# Mutating a minibinder against an Rrf2 family regulator

The target was an Rrf2 family transcriptional regulator. Its binding site combined a hydrophobic patch, a neighbouring helix with small exposed side chains, and scattered acidic residues.

Target sequence: MRYSTRFSDAVHILAYIAVFSDTDSVTSDILAASIETNPTNVRKIMGLLRQHGLIRTVNGRPKPTLSRPVEDITLYDVFTSVQGDTRLIEVDEHTNPRCIIGANIQQALEKQYARLQEAAENEMRHVTLADILRSISSSAVNANPDDKELVKAFL

Starting 65-residue minibinder: MRRIRAILRRLRHFERQLERAAAELRRSSDSAERRRERRAIGRLERVIIRLRLQLRRARRRRRRQ

The two are predicted to dock like this:
């Protein structure tokens, strides 16, 4: 079983748009090349981002723009825009109702999983796209000090 | 104004090259060609970012003058 990378790909798309927003060449092919996925997957995610108000597009133009400043887009905004079922941990809903444990385990775990879900979502609310871009900038410079001037364009 | 227009012309030139490289990568199944296109895309992205920085600097200088 494979875990979905849709959330990661959405953050990647937004970061790319933030850096390259002034160009007429942020196409689904270019985004797909950067992510190493197919353009159909990119278009699907961009549709969700547009539907939830994170990007704007113009028909027939490969120039998506962010709808808000990078400081105002949180990981939570992205997560809830592109993740269909936002539950991080699922309770097994098929337990034996004739067993005293099986009849009662689901409710007990639901309470604990709700607490874990809230903690994760609260952390997502504190991480912005700007934070992600700063982290990308630091990593790029660490990998290649000659990029020190280049990353000034990121923010 | 001539400086800003020159930067924009260069940006459009490299943007077209980037679009072509990405389209070639999408269409290619040959591993050597795909590696070459990925490297070309990376080089083009760096050129475009440098030009965007030059454009930003040129626009700031115009505002001060």
């Amino acid at each position: 079983m494979r875990y979905s990378t849709r959330f990661s790909d959405a953050v990647h798309i937004l970061a790319y748009i933030a850096v390259f927003s002034d160009t007429d060449s942020v196409t689904s092919d270019i985004l797909a090349a950067s992510i190493e996925t197919n353009p159909t997957n990119v278009r699907k995610i961009m549709g969700l981002l547009r539907q939830h108000g994170l990007i704007r597009t113009v028909n027939g133009r490969p120039k998506p723009t962010l709808s808000r400043p990078v400081e105002d887009i949180t990981l939570y905004d992205v997560f809830t825009s592109v993740q269909g079922d936002t539950r991080l941990i699922e309770v097994d809903e098929h337990t034996n109702p004739r067993c005293i444990i099986g009849a009662n385990i689901q409710q007990a775990l639901e309470k604990q999983y709700a607490r874990l879900q809230e903690a994760a979502e609260n952390e997502m609310r504190h991480v912005t796209l700007a934070d992600i871009l700063r982290s990308i900038s630091s990593s790029a410079v660490n990998a290649n000090p000659d990029d020190k001037e280049l990353v000034k364009a990121f923010l | 104004m001539r400086r800003i227009r020159a930067i924009l012309r260069r940006l459009r030139h490299f943007e077209r090259q980037l679009e072509r490289a990405a389209a070639e990568l999408r269409r290619s199944s040959d591993s050597a060609e795909r590696r070459r296109e990925r490297r070309a895309i990376g080089r083009l992205e760096r050129v475009i970012i440098r030009l965007r920085l030059q454009l930003r600097r040129a626009r700031r200088r115009r505002r001060r003058q």

All structures and outcomes here came from computation, not from measurement.

The binder's first helix lay against target Asp29, Ile30 and Ala33. Its second covered the hydrophobic patch of target Val19, Phe20 and Leu150, with arginines reaching nearby carboxylates. Each mutant was built from and compared with the reference, the best design so far. Mutations were carried forward only when a mutant became the new reference.

## Ile48Phe/Ile49Met

The predicted verdict on Ile48Phe/Ile49Met was reduced binding. In the second helix, Phe48 kept target Phe20 and added Thr23, while Met49 traded target Val19 for Phe154. The larger or more flexible side chains may have fitted less well despite their reach.

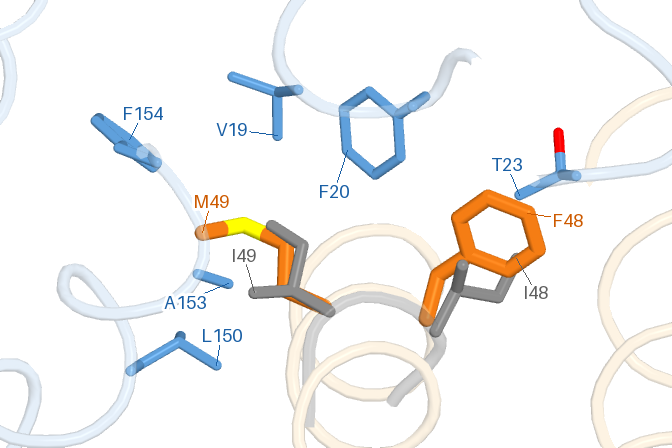
Ile48Phe and Ile49Met, with old side chains gray and new ones orange, near target Val19, Phe20 and Phe154 in blue. Only one of the repeated predictions is pictured each time, with dashes for its possible hydrogen bonds; the discussion ignores those that don't recur across predictions.

## Arg26His/Ile49Phe/Arg56Lys

Arg26His/Ile49Phe/Arg56Lys was a large loss for predicted binding. Arg26 had formed a salt bridge with target Asp29, Ile49 had covered the hydrophobic patch, and Arg56 had hydrogen-bonded to the backbone of target Ala153. The mutant could not be placed reliably, leaving the cause unresolved.

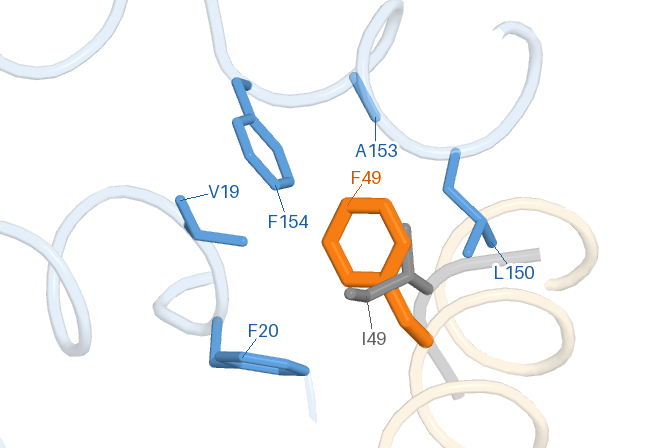
Ile49Phe near target Val19, Phe20 and Leu150.

## Arg38Tyr/Arg46Glu

After Arg38Tyr/Arg46Glu, the binder was expected to hold the target far more loosely than the reference did. These second-helix arginines had paired with target Glu36 and Asp147, respectively. No dependable arrangement emerged, but removing positive charge opposite those carboxylates was a plausible cause.

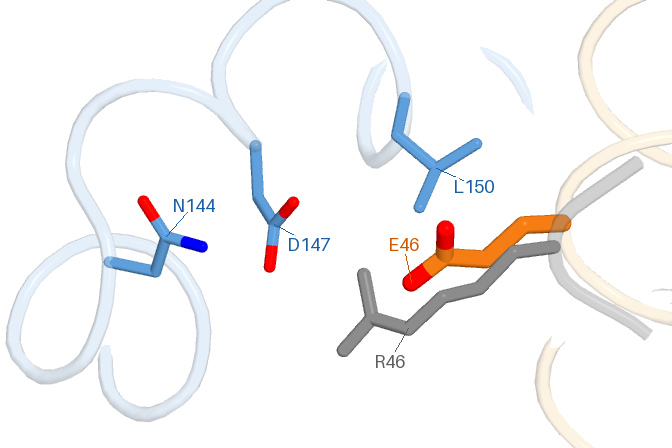
Arg46Glu beside target Asn144, Asp147 and Leu150.

## Ala22Glu/Arg38Pro

With Ala22Glu/Arg38Pro, the modelled binder appeared to bind much less tightly, and its position was uncertain. Ala22 had nestled against target Asp29 and Ile30, where glutamate could bring crowding and repulsion. Proline removed the charge facing target Glu36 and may have distorted the second helix.

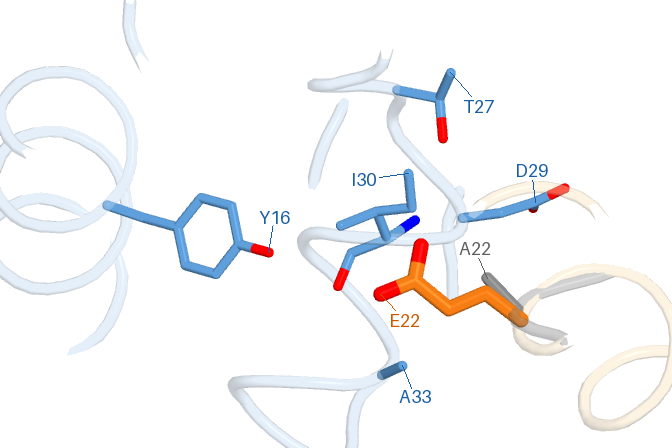
Ala22Glu, overlaid on the earlier design's pose, near target Asp29 and Ile30.

## Glu19Asp/Arg50Tyr

The Glu19Asp/Arg50Tyr mutant was predicted to associate far less readily than the reference. Glu19 had rested against target Ser25, and Arg50 had only grazed target Leu150. The mutant had no convincing placement, and those modest contacts did not explain the loss.

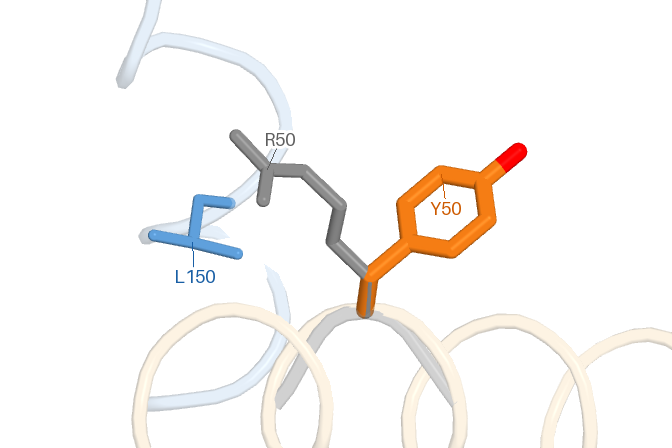
Arg50Tyr, overlaid on the earlier design's pose, beside target Leu150.

## Ala23Arg/Ile49Leu

The computed verdict on Ala23Arg/Ile49Leu was improved binding, making it the new reference. Leu49 kept target Phe20 and Leu150 and exchanged Val19 for Ala153. Arg23, like the alanine before it, only brushed target Asp29. Leucine's different branching, arginine's longer-range attraction, or both may have helped.

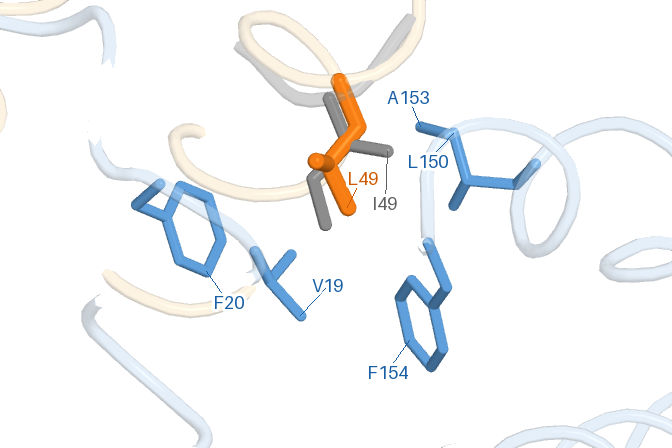
Ile49Leu among target Phe20, Leu150 and Ala153.

## Glu19Leu/Arg26Asn/Arg56Lys

Glu19Leu/Arg26Asn/Arg56Lys was a gain for predicted binding and became the reference. Leu19 added a hydrophobic contact with target Ile30. Asn26 gave up the salt bridge to target Asp29 but hydrogen-bonded to the backbone of Asp29 and Ala33. Binder Arg23 took over that bridge, suggesting that an earlier mutation had freed position 26 for another role. Position 56 stayed peripheral.

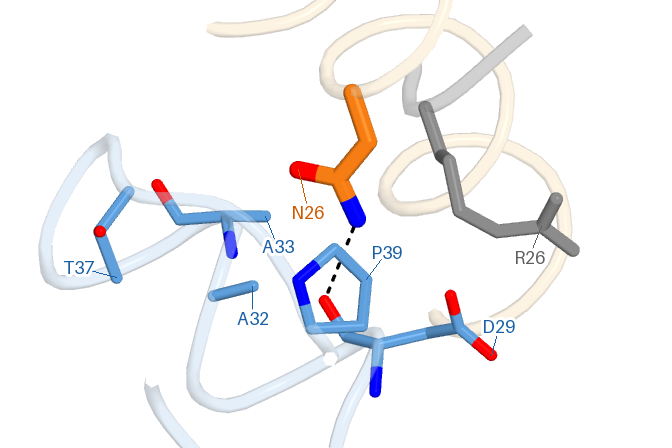
Arg26Asn near target Asp29, Ala33 and Pro39.

## Leu25Phe/Ile48Val

After Leu25Phe/Ile48Val, the binder was predicted to hold on more tightly, and this mutant became the reference. Phe25 kept target Ala33 and extended to Glu36, perhaps because a broad ring suited that surface. The smaller Val48 retained target Phe20 and added Thr23. Neither mutation could be credited alone.

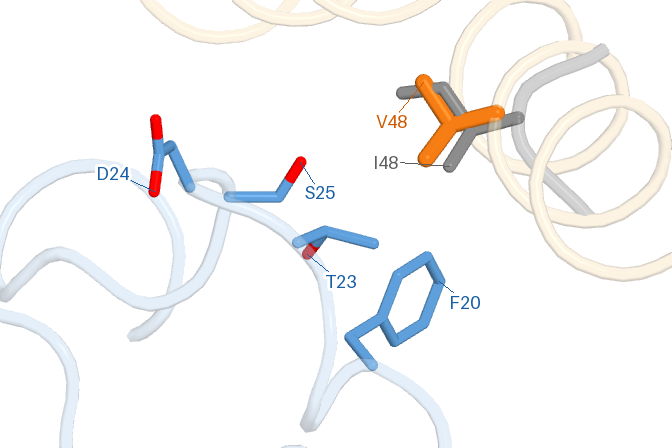
Ile48Val beside target Phe20 and Thr23.

## Arg38Glu/Val48Arg

With Arg38Glu/Val48Arg, modelled binding appeared far weaker. Glu38 replaced the salt bridge to target Glu36 with a close approach of like charges, probably repulsive. Arg48 lost target Thr23 and placed a charged side chain against hydrophobic Phe20.

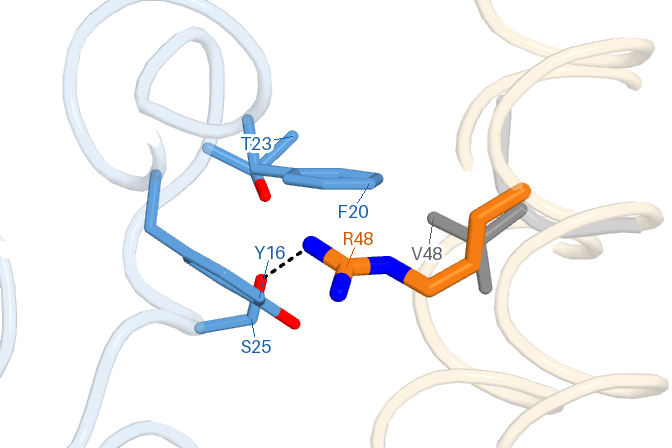
Val48Arg near target Tyr16, Phe20 and Thr23.

## Phe25Leu/Arg38Asn/Lys56Tyr

The Phe25Leu/Arg38Asn/Lys56Tyr mutant was expected to associate much less readily than the reference. Leu25 kept target Ala33 but no longer reached Glu36, and the short, neutral Asn38 lost the salt bridge to that same glutamate. Tyr56 found no lasting contact. Loosening around target Glu36 was a likely contributor.

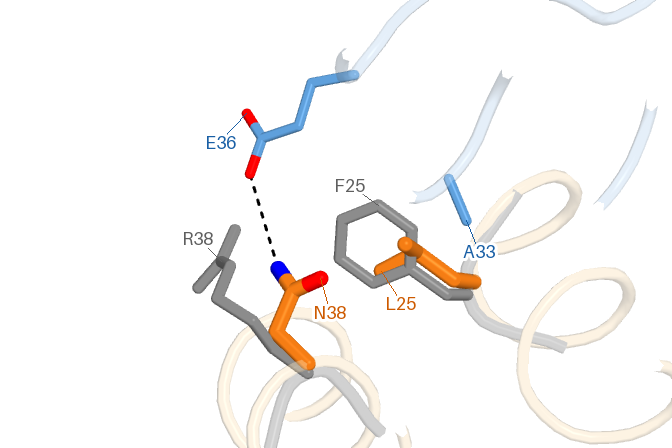
Phe25Leu and Arg38Asn opposite target Ala33 and Glu36.

## Arg46Glu/Leu49Gly

The predicted verdict on Arg46Glu/Leu49Gly was greatly reduced binding. Glu46 still touched target Leu150 but faced Asp147 with a like charge. Gly49, lacking a side chain, surrendered target Val19 and Phe20. Repulsion, lost hydrophobic burial and glycine's poor helix propensity could all have contributed.

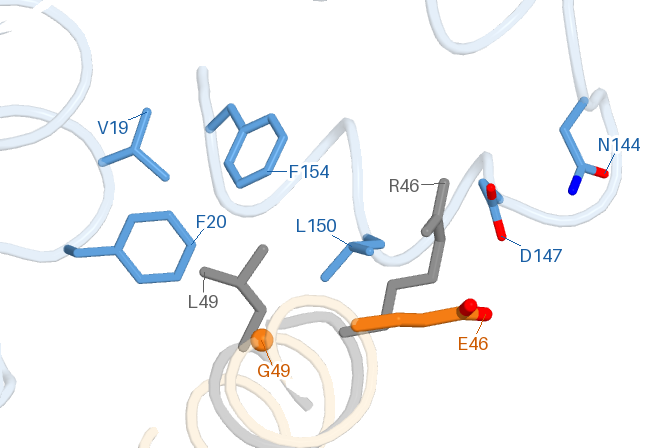
Arg46Glu and Leu49Gly near target Phe20, Asp147 and Leu150.

## Phe25His/Glu45Lys/Arg57Lys

Phe25His/Glu45Lys/Arg57Lys was a large loss for computed binding. His25 added a hydrogen bond to target Glu36. Lys45 lost packing against target Tyr16 but kept the hydrogen bond and gained a salt bridge to Asp24, while Lys57 preserved the bridge to target Glu149. These contacts did not readily explain the result.

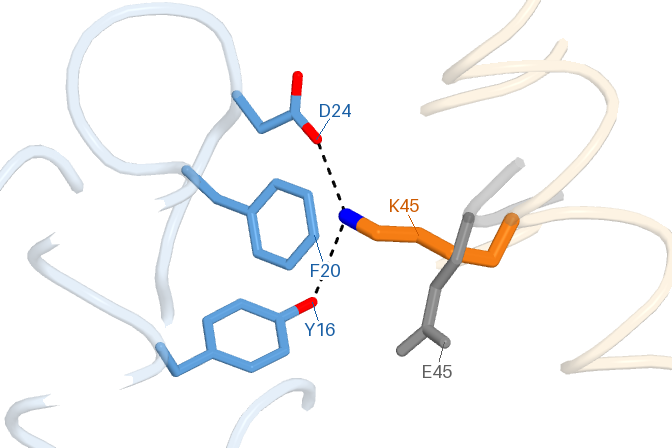
Glu45Lys among target Tyr16, Phe20 and Asp24.

## Phe25Leu/Asn26His/Arg52Ala

After Phe25Leu/Asn26His/Arg52Ala, the binder was predicted to hold on about as tightly as the reference, which was retained. Leu25 lost target Glu36, and Ala52 lost the salt bridge to target Asp22. His26 kept the backbone hydrogen bond to target Asp29 and spread over Ala32 and Pro39, possibly compensating. Tolerance of Leu25 here suggested that it had not caused the earlier large loss by itself.

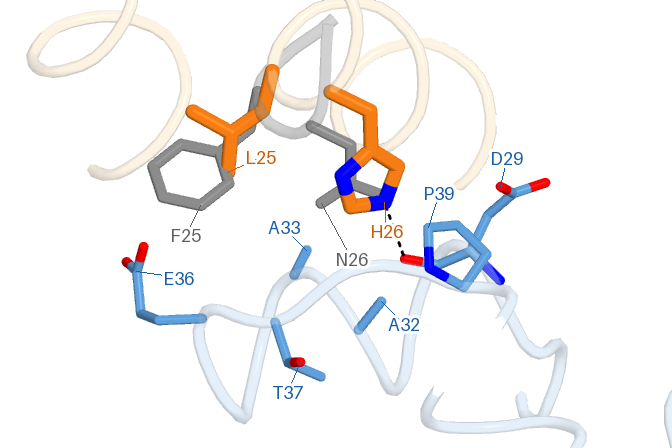
Phe25Leu and Asn26His near target Asp29, Ala33 and Pro39.

## Glu45Leu/Leu49Tyr

With Glu45Leu/Leu49Tyr, the modelled binder appeared to bind far less tightly. Leu45 lost the hydrogen bond to target Tyr16. Tyr49 reached further across the patch and hydrogen-bonded to the backbone of target Leu150 and Phe154, but binder Arg46, Val48 and Leu53 lost packing contacts. The bulky ring may have displaced its neighbours.

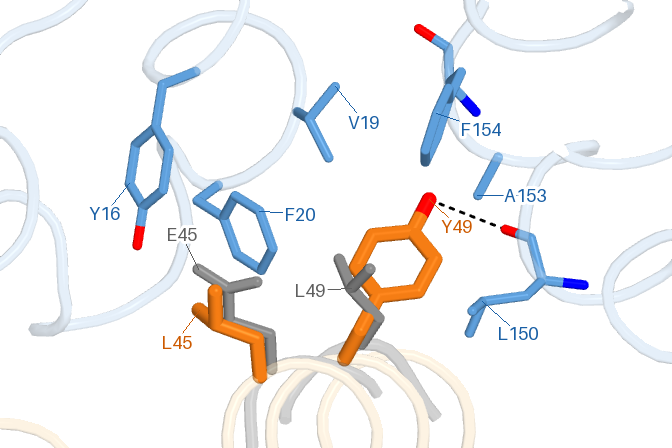
Glu45Leu and Leu49Tyr near target Tyr16, Phe20 and Phe154.

## Arg38Met/Leu49Val

The Arg38Met/Leu49Val mutant was predicted to associate less readily than the reference. Uncharged Met38 only skimmed target Glu36, and the shorter Val49 touched target Phe20 and Leu150 but missed Val19. Either the lost salt bridge or the altered packing could have been responsible.

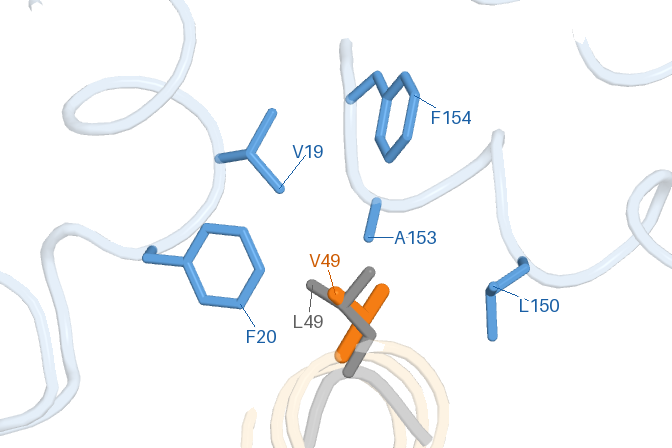
Leu49Val beside target Val19, Phe20 and Leu150.

## Phe25Ser/Asn26Ile

The computed verdict on Phe25Ser/Asn26Ile was sharply reduced binding. Little Ser25 made no stable contact where the ring had covered target Ala33 and Glu36. Ile26 lay against target Asp29, Ala32 and Pro39, but its side chain could not hydrogen-bond. Together, these changes probably loosened the first helix's hold.

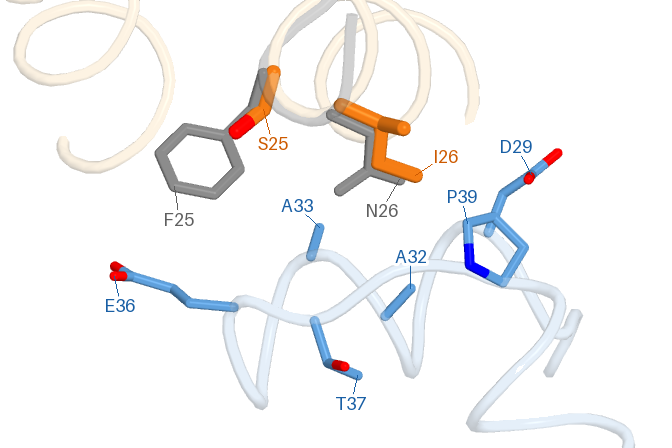
Phe25Ser and Asn26Ile opposite target Asp29, Ala33 and Glu36.

## Arg52Ala/Leu53Arg

Arg52Ala/Leu53Arg was a gain for predicted binding and became the reference. Ala52 still touched target Asp22, without the salt bridge. Arg53 exchanged packing against target Leu150 and Ala153 for a hydrogen bond to the backbone of Glu149. Elsewhere, binder Arg12 gained a bridge to target Asp24, while binder Arg57 lost its bridge to target Glu149. Ala52 had also appeared in a neutral mutant, which hinted at a role for Arg53 without isolating it.

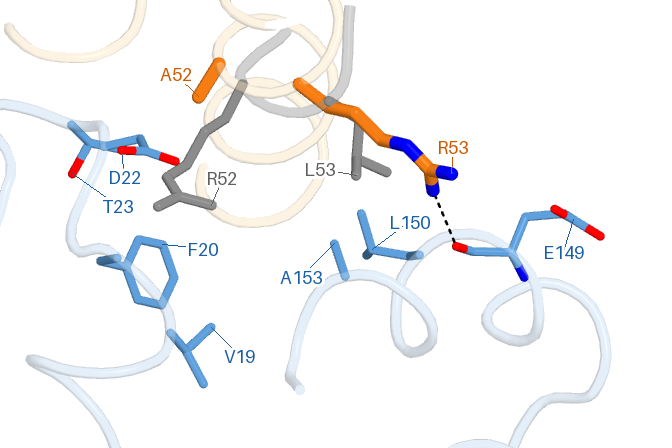
Arg52Ala and Leu53Arg near target Asp22, Glu149 and Leu150.

## The final design

The Arg52Ala/Leu53Arg mutant was the best overall, with a confidently modelled interface and far better predicted binding than the start. In full, it carried Glu19Leu/Ala23Arg/Leu25Phe/Arg26Asn/Ile48Val/Ile49Leu/Arg52Ala/Leu53Arg/Arg56Lys.

Final sequence: MRRIRAILRRLRHFERQLLRAAREFNRSSDSAERRRERRAIGRLERVVLRLARQLKRARRRRRRQ

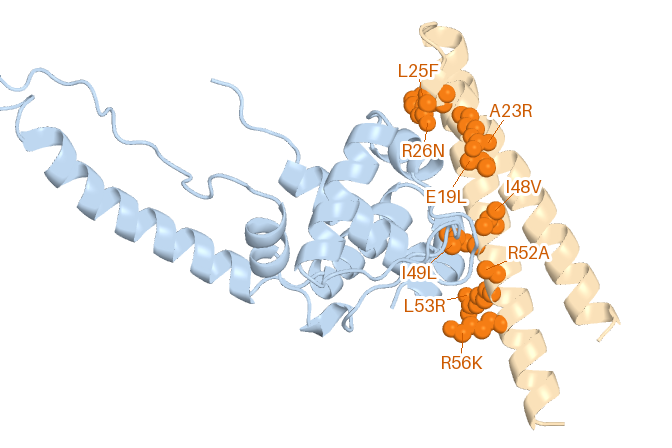
The final complex, with the target pale blue, the binder pale orange and side chains that differ from the start as orange spheres.

## What this target wanted from a binder

Because mutations always came in groups, preferences at single positions remained inferences.

On the second helix, the predictions favored Arg38 and Arg46 opposite target Glu36 and Asp147; every mutant replacing either fared worse. They also favored moderately sized aliphatic residues in and beside the hydrophobic patch, with Leu49 on target Val19, Phe20 and Leu150, and binder Val48 alongside. Glu45 was best kept against target Tyr16. Position 52 tolerated alanine, with binder Lys56 finally pairing with target Asp22 and binder Arg53 reaching the target backbone.

On the first helix, the predictions favored hydrophobic Leu19 and small Ala22 against target Ile30, and the ring of Phe25 over target Ala33. Beside them, Arg23 paired with target Asp29, and position 26 suited a hydrogen-bond donor to the target backbone, such as asparagine.

The predictions disfavored mutants that put glutamate opposite target carboxylates, proline or glycine within the second helix, or an aromatic ring at binder position 49. Extra contacts alone did not ensure better predicted binding, particularly when neighbouring residues lost theirs.